# Side-chain chemistry at a nanobody interface with a short-chain dehydrogenase/reductase

A surface that mixes small nonpolar side chains with charged ones poses a double problem: a binder must cover the former without stranding the latter away from water or a partner. The site studied here, on a short-chain dehydrogenase/reductase from the Terrabacteria group, placed valines, leucines and alanines among glutamates and arginines. All structures and outcomes were predicted computationally, and none was verified by experiment.

Target sequence, possibly a single domain of the protein: MTKTILITGTSSGLGKGTARLFAHEGWNVVATMRRPEEERDLVQLPNVLVTRLDVQDRVSIVSAIEAAIARFERIDAVFKVVRRQ

Starting nanobody: QVQLVESGGGLVQAGGSLRLSCAASESLRRFVAMGWFRQAPGPEREFVATIDIYDGYTYYRNSVKGRFTISRDNAKNTVYLQMNNMKPEDTAVYYCAANPNAMTDSESVYAYWGQGTQVTVSS

Predicted complex (target, then binder):
Amino acid sequence: MTKTILITGTSSGLGKGTARLFAHEGWNVVATMRRPEEERDLVQLPNVLVTRLDVQDRVSIVSAIEAAIARFERIDAVFKVVRRQ
Amino acid sequence: QVQLVESGGGLVQAGGSLRLSCAASESLRRFVAMGWFRQAPGPEREFVATIDIYDGYTYYRNSVKGRFTISRDNAKNTVYLQMNNMKPEDTAVYYCAANPNAMTDSESVYAYWGQGTQVTVSS
């Protein structure tokens, strides 16, 4: 059964690279970002859902999870990409 | 099979308004995004607006921002495009589109398309 990972901060850098890696390894990927309309690369990958998640907007968080479950039926892992000092 | 049917097109005077409807044959919650594209004489469709079905977030082509409003009615499985202060440049065939995977302005990512409805803006 195909596993699903939800990844935050996937518009660039580590998050985008992680999303690509998991998609390449056969996972379903929920790639979340603040402005999904600007994403041009991940939208081309099969079994990648690109959806809005703004940590300051609870509606977007709930909605991203709902979309993920509707599209892939399960979330097996969450990878939170944040900036650390 | 997903079917999208546009309606509400027609002739309108410059400065006028029209409301387009796009009825889906299935629940809108099957998609992540629905949107509108348009094609004037020429080879490519032009992005107009898109809406995230789950959180209602909207995104517009710059030239229509403030004049056009996209909205959804989940109970009717319908997405709307309210077009105000219309200009001759808005003359085109308008297409409804749906995408189960992404909210985007990229035409090639949208999986489902309607047949189009003509909108003509006279001066």

Residues were numbered sequentially along each chain, without an antibody numbering scheme. In the starting model, the binder's CDR1 loop reached target Leu49 and Glu66, while CDR2 extended from Glu37 and Arg52 to the helix bearing Ser63 to Ala70. CDR3 met the target's Val50 strand, Arg71 and the stretch from Pro36 to Val43. Each variant was compared with the parent sequence, meaning the best design at that point.

## 1. Position 59

The first change was tyrosine 59 to isoleucine, in CDR2, where the ring had rested against target Glu37. It was predicted to impair binding severely, and the parent sequence was kept. No reliable binding pose emerged, possibly because a shorter, branched side chain covered the glutamate less well.

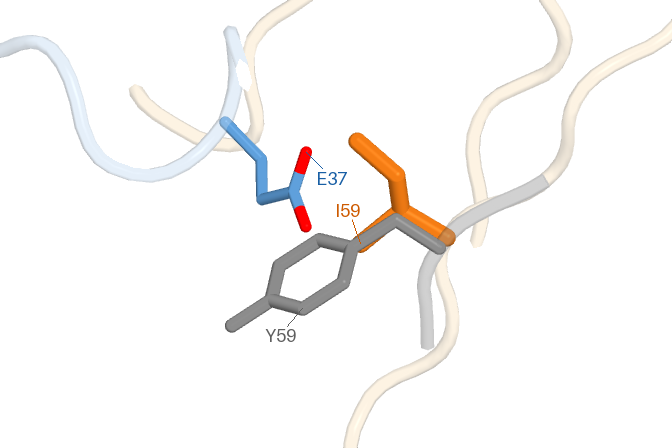
Tyrosine 59 to isoleucine near target Glu37, with the old side chain gray, the new one orange and target residues blue. In every panel, a dashed line is a polar contact in that particular model; the text goes by what most predictions agree on, which may be fewer bonds.

## 2. Position 54

In CDR2, tyrosine 54 to phenylalanine altered a residue that lay along target Ser63, Glu66, Ala67 and Ala70 and hydrogen-bonded to Ser63 through its backbone. The variant ranked higher and became the parent sequence. Phe54 kept all these contacts, so they did not explain the gain. Removing the hydroxyl may have lowered the cost of burying the ring against the alanines.

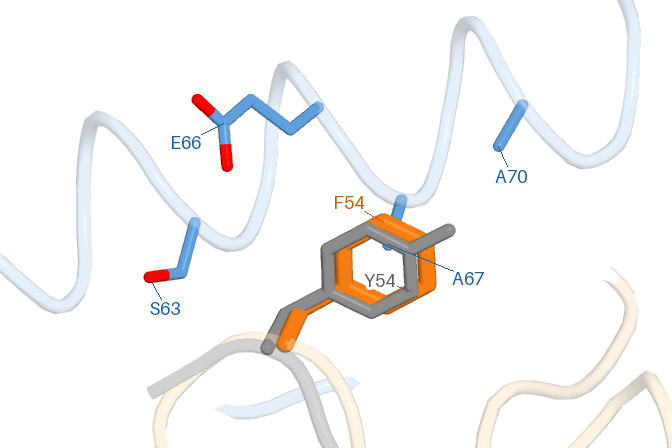
Tyrosine 54 to phenylalanine beside target Ser63, Glu66, Ala67 and Ala70.

## 3. Position 54

Phenylalanine 54 to methionine replaced the ring on that same target helix with a flexible chain. The change was computed to be highly unfavorable and was discarded. The binder could not be placed with confidence, suggesting that a flat, rigid surface mattered here as well as hydrophobicity.

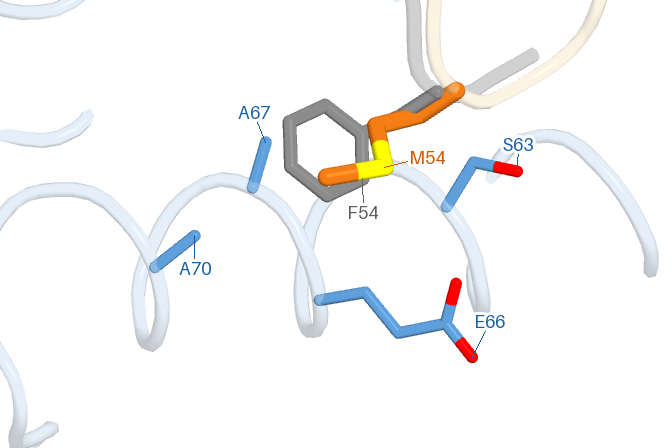
Phenylalanine 54 to methionine beside target Ser63, Glu66, Ala67 and Ala70.

## 4. Positions 103 and 109

Methionine 103 to tryptophan was combined with valine 109 to leucine, both in CDR3. The methionine had grazed target Pro36, Glu37 and Val50, and the valine had contacted Val43. Predicted binding weakened sharply, and neither change was retained. No dependable pose remained; either larger side chain could have crowded the loop.

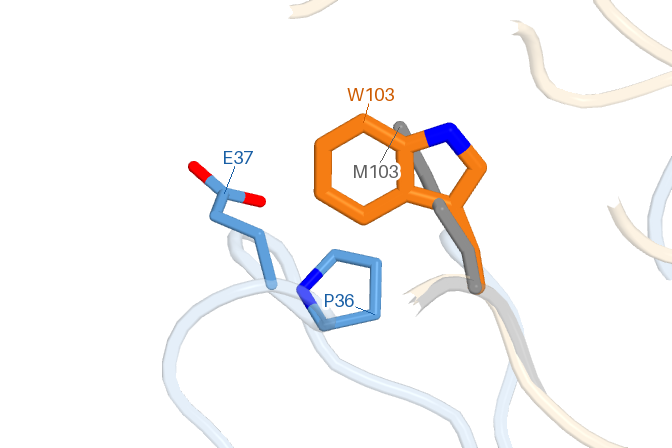
Methionine 103 to tryptophan near target Pro36 and Glu37.

## 5. Positions 100 and 106

This CDR3 variant carried proline 100 to arginine and serine 106 to glutamate. The proline's backbone had hydrogen-bonded to target Arg71, while the serine had only brushed Gln44. The pair was predicted to improve binding and entered the parent sequence.

Glu106 formed a salt bridge with target Arg40, already the partner of binder Asp105. Arg100 kept the backbone bond and lay against Arg71 despite their like charges, while binder Asn101 lost its hydrogen bond to Arg71. The new salt bridge was a plausible source of the gain, but neither change was tested alone.

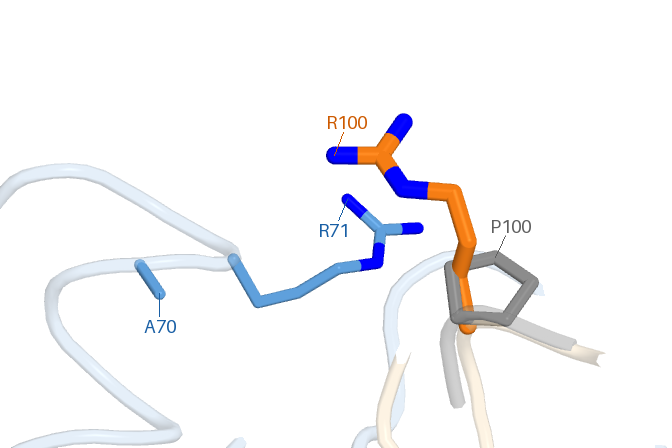
Proline 100 to arginine near target Ala70 and Arg71.

## 6. Positions 54 and 100

Phenylalanine 54 to tyrosine, on the target's Ser63 to Ala70 helix, accompanied arginine 100 to tryptophan, at the residue paired with target Arg71. The variant ranked far lower and was set aside. Tyr54 hydrogen-bonded to Ser63 through its backbone but no longer reached Ala70. Trp100 touched Arg71 without the backbone bond. Tyrosine had already ranked below phenylalanine, so both changes may have contributed.

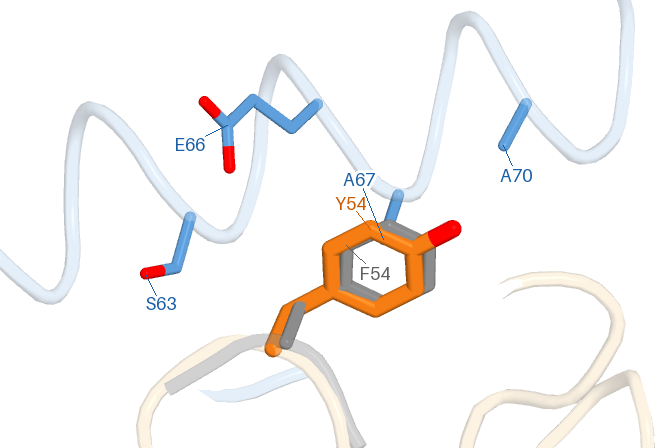
Phenylalanine 54 to tyrosine beside target Ser63, Glu66, Ala67 and Ala70.

## 7. Positions 54 and 109

Phenylalanine 54 to aspartate was paired with valine 109 to leucine, altering the contacts with the target's Ala67 helix and Val43, respectively. Together they were predicted to impair binding greatly, and both were dropped. The model found no trustworthy arrangement. A carboxylate would probably suit neither the target's alanines nor Glu66, although Leu109 may have shared the blame.

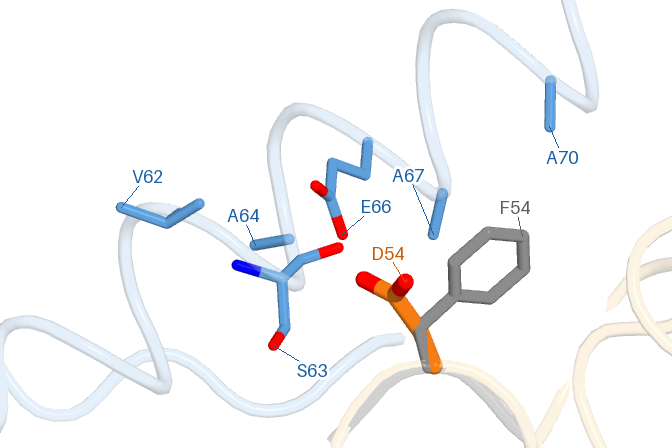
Phenylalanine 54 to aspartate, with the variant overlaid on the parent's pose, near target Ser63, Glu66, Ala67 and Ala70.

## 8. Positions 57 and 59

The CDR2 changes here were tyrosine 57 to phenylalanine and tyrosine 59 to isoleucine. Both rings had touched target Glu37; Tyr57 had also hydrogen-bonded to it and contacted Arg52. The variant ranked lower and was not adopted.

Phe57, lacking the hydroxyl, kept only Arg52, while Ile59 still touched Glu37. Binder Asp52 gained a hydrogen bond to target Thr51, and binder Met103 gained contact with Pro36 and a backbone bond to Val50. The lost bond to Glu37 may have been costly, but the contacts did not explain why this pair fared less badly than Ile59 alone.

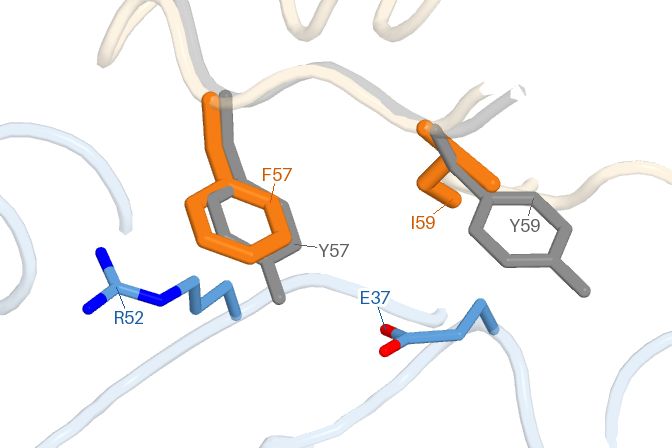
Tyrosine 57 to phenylalanine and tyrosine 59 to isoleucine near target Glu37 and Arg52.

## 9. Positions 29 and 54

Arginine 29 to tyrosine, in CDR1, was made with phenylalanine 54 to glutamine. The arginine had by then only skimmed target Glu66 and Ala70, which the phenylalanine contacted directly. The combination was computed to be very unfavorable, leaving the parent sequence unchanged. Its pose was unresolved, consistent with a need for the ring at 54, though Tyr29 was never assessed separately.

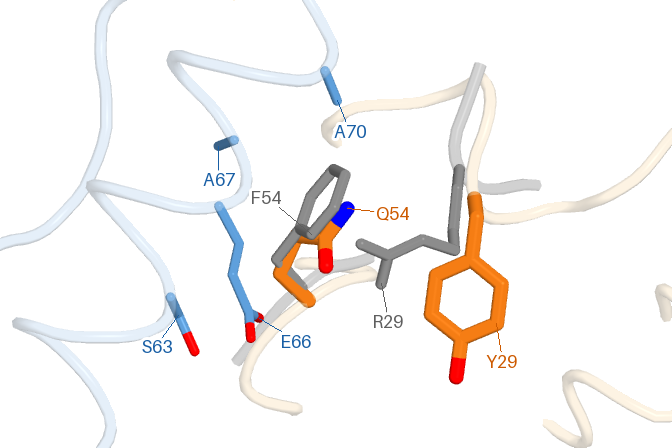
Phenylalanine 54 to glutamine and arginine 29 to tyrosine near target Ser63, Glu66, Ala67 and Ala70.

## 10. Positions 103 and 104

Methionine 103 to phenylalanine and threonine 104 to arginine altered CDR3 neighbors in light contact with the target, the former at Pro36, Glu37 and Val50, the latter at Glu39 and Arg40. A large predicted loss of binding ruled the pair out. No credible complex was obtained, perhaps because of added bulk or a positive charge near Arg40.

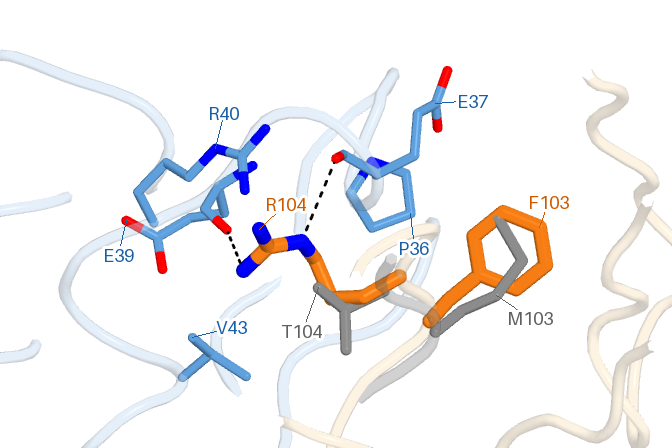
Threonine 104 to arginine and methionine 103 to phenylalanine near target Pro36, Glu37, Glu39, Arg40 and Val43.

## 11. Position 105

Aspartate 105 to tyrosine replaced a CDR3 residue that formed a salt bridge with target Arg40. This change was predicted to weaken binding greatly and was rejected. Tyr105 hydrogen-bonded to Arg40 and touched Glu37. The binder's Asp52 and Met103 gained the same contacts as in variant 8, while its Arg100 no longer lay against target Arg71. The added neutral contacts apparently could not replace the charge pair.

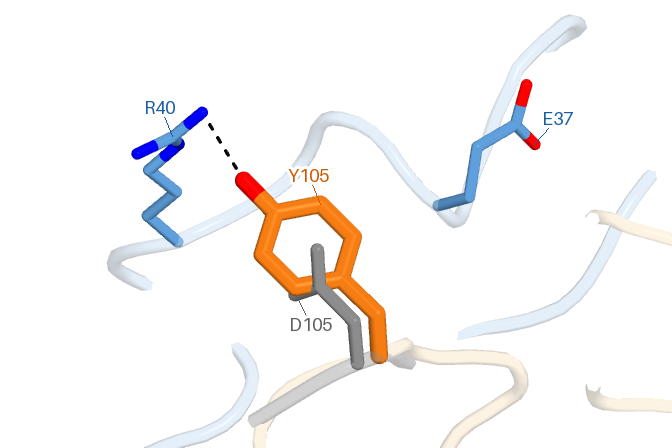
Aspartate 105 to tyrosine near target Glu37 and Arg40.

## 12. Position 101

Asparagine 101 to glutamate changed a CDR3 residue joined to target Val50 by a hydrogen bond between backbones. The variant ranked far below the parent sequence, which was retained. Glu101 preserved that bond and added a salt bridge with target Arg71, so the contacts did not account for the loss. Partly burying a charge near the target's valines and leucines may have cost more than the bridge returned.

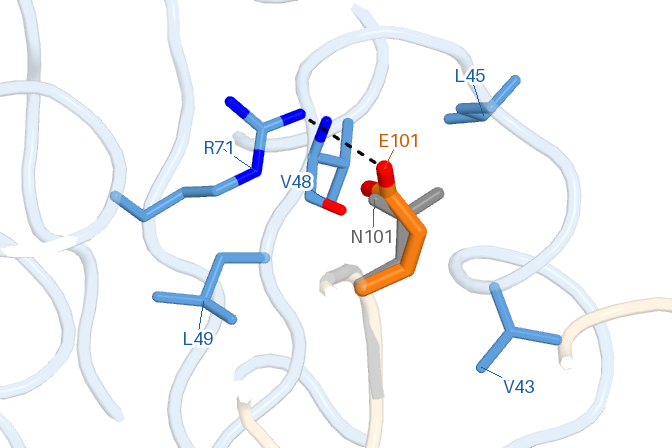
Asparagine 101 to glutamate near target Val43, Leu45, Val48, Leu49 and Arg71.

## 13. Positions 57 and 109

Tyrosine 57 to tryptophan, at target Glu37 and Arg52, was combined with valine 109 to asparagine, at target Val43. The computed effect was strongly unfavorable, and neither change was kept.

Trp57 retained Arg52 but lost Glu37, as Phe57 had. Asn109 still touched Val43 and hydrogen-bonded to its backbone. Target Arg71 exchanged its bond with the backbone of binder Arg100 for one with Asn101, and binder Glu106 lay more closely against target Arg40. The loss of Glu37 was again a plausible cause, although it was not isolated.

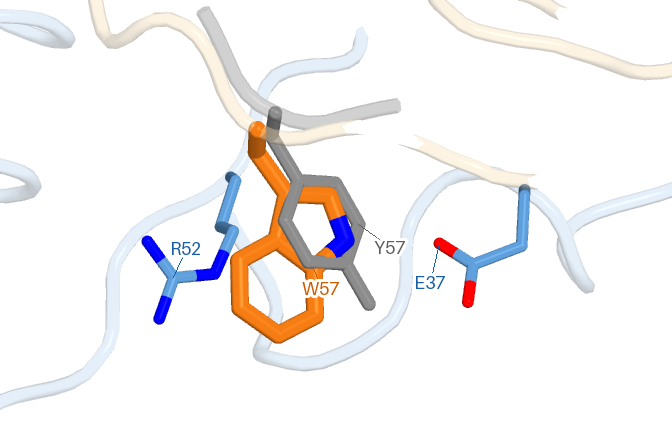
Tyrosine 57 to tryptophan near target Glu37 and Arg52.

## 14. Positions 54 and 100

Phenylalanine 54 to serine and arginine 100 to proline altered the residues facing the target's Ala67 helix and Arg71. They were predicted to impair binding heavily and were discarded. The binder's placement became uncertain. Pro100 had supported a pose in earlier designs, making the lost ring the likelier cause.

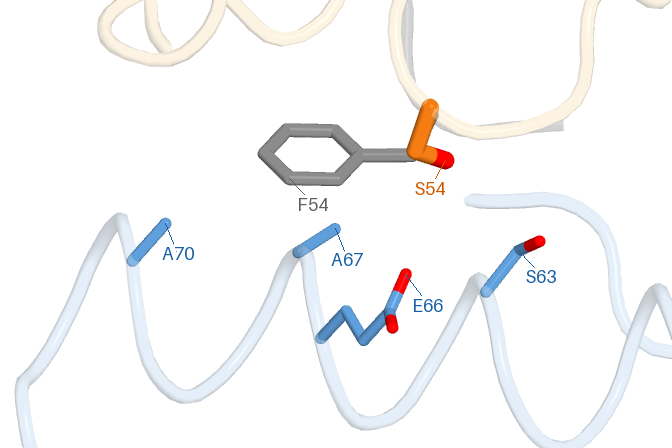
Phenylalanine 54 to serine, with the variant overlaid on the parent's pose, near target Ser63, Glu66, Ala67 and Ala70.

## 15. Positions 100 and 102

Arginine 100 to threonine was made with alanine 102 to aspartate, at CDR3 positions that had contacted target Arg71 and Val43, respectively. The variant ranked much lower and went no further. It yielded no reliable pose. A carboxylate beside nonpolar Val43 was a likely liability, but a contribution from Thr100 could not be excluded.

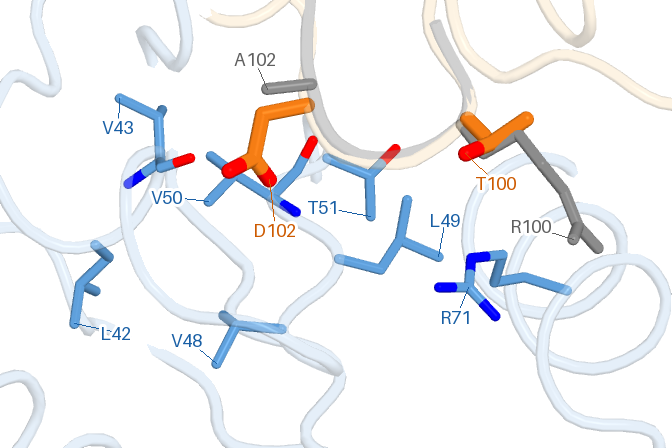
Arginine 100 to threonine and alanine 102 to aspartate, with the variant overlaid on the parent's pose, near target Val43, Val50 and Arg71.

## 16. Positions 100 and 103

Arginine 100 to proline, opposite target Arg71, was paired with methionine 103 to tyrosine, at the edge of target Pro36, Glu37 and Val50. Binding was predicted to weaken substantially, so the parent sequence stood. As with the other aromatic residues at 103, no convincing pose emerged. This suggested limited room, though each had come with a second change.

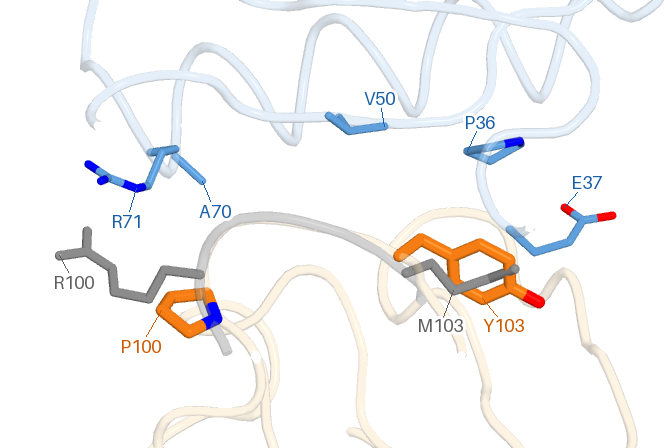
Methionine 103 to tyrosine and arginine 100 to proline near target Pro36, Glu37, Val50, Ala70 and Arg71.

## 17. Positions 32 and 102

Valine 32 to histidine, in CDR1, accompanied alanine 102 to glycine. The valine had rested on target Leu49, and the alanine on Val43. The pair was predicted to strengthen binding and was carried forward.

His32 kept Leu49, lay against target Thr51, and hydrogen-bonded to Thr51 and the Val50 backbone. Gly102 only grazed Val43 and Val50, and binder Phe54 lost contact with Ser63. Binder Asn101, however, now touched target Val43 and hydrogen-bonded to the backbones of Val43 and Leu45. Histidine may have satisfied the strand's polar groups while glycine let CDR3 settle closer, but their effects were not separated.

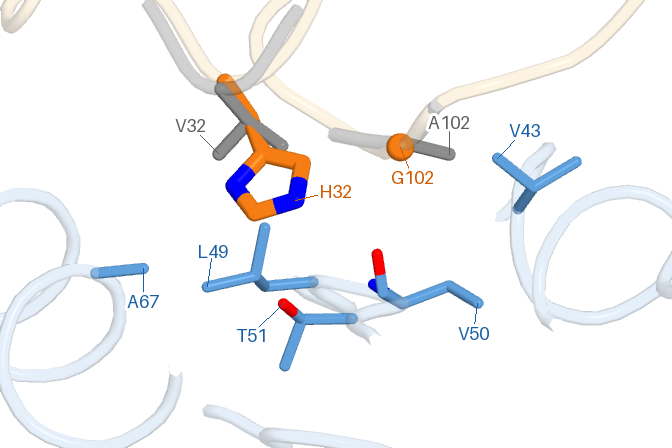
Valine 32 to histidine and alanine 102 to glycine near target Val43, Leu49, Val50, Thr51 and Ala67.

## The resulting design

Variant 17 was the best design overall, ranking far above the start with a confidently predicted interface. It differed from the starting nanobody by His32, Phe54, Arg100, Gly102 and Glu106.

Final sequence: QVQLVESGGGLVQAGGSLRLSCAASESLRRFHAMGWFRQAPGPEREFVATIDIFDGYTYYRNSVKGRFTISRDNAKNTVYLQMNNMKPEDTAVYYCAANRNGMTDEESVYAYWGQGTQVTVSS

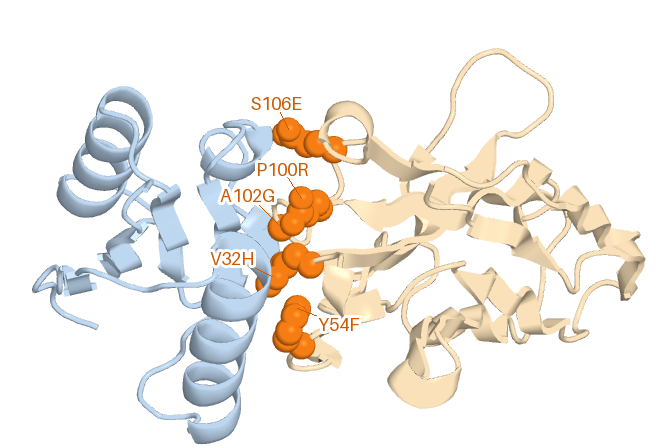
The final complex, with the target pale blue, the binder pale orange and side chains that differ from the start shown as orange spheres.

## What the predictions favored at this site

The predictions favored phenylalanine at binder position 54, against target Glu66, Ala67 and Ala70, and tyrosines at 57 and 59 around target Glu37, with Tyr57 providing a hydrogen bond. Acidic residues suited the target's arginines in particular places: Asp105 and Glu106 at Arg40, and the unvaried Asp55 at Arg52. Along the target's central strand, neutral hydrogen bonding was favored, from His32 to Val50 and Thr51 and from Asn101 to the backbones of Val43, Leu45 and Val50. The best design also had Arg100 against target Arg71, a small residue at 102 and Val109 on target Val43, although these preferences rested on paired changes.

The predictions argued against removing the ring at 54 or 59, losing the charge at 105, or introducing one at 101, even to make a salt bridge. Less certainly, they disfavored aspartate at 102, aromatic residues at 103, replacement of Val109, and rings at 57 that lost the bond to target Glu37.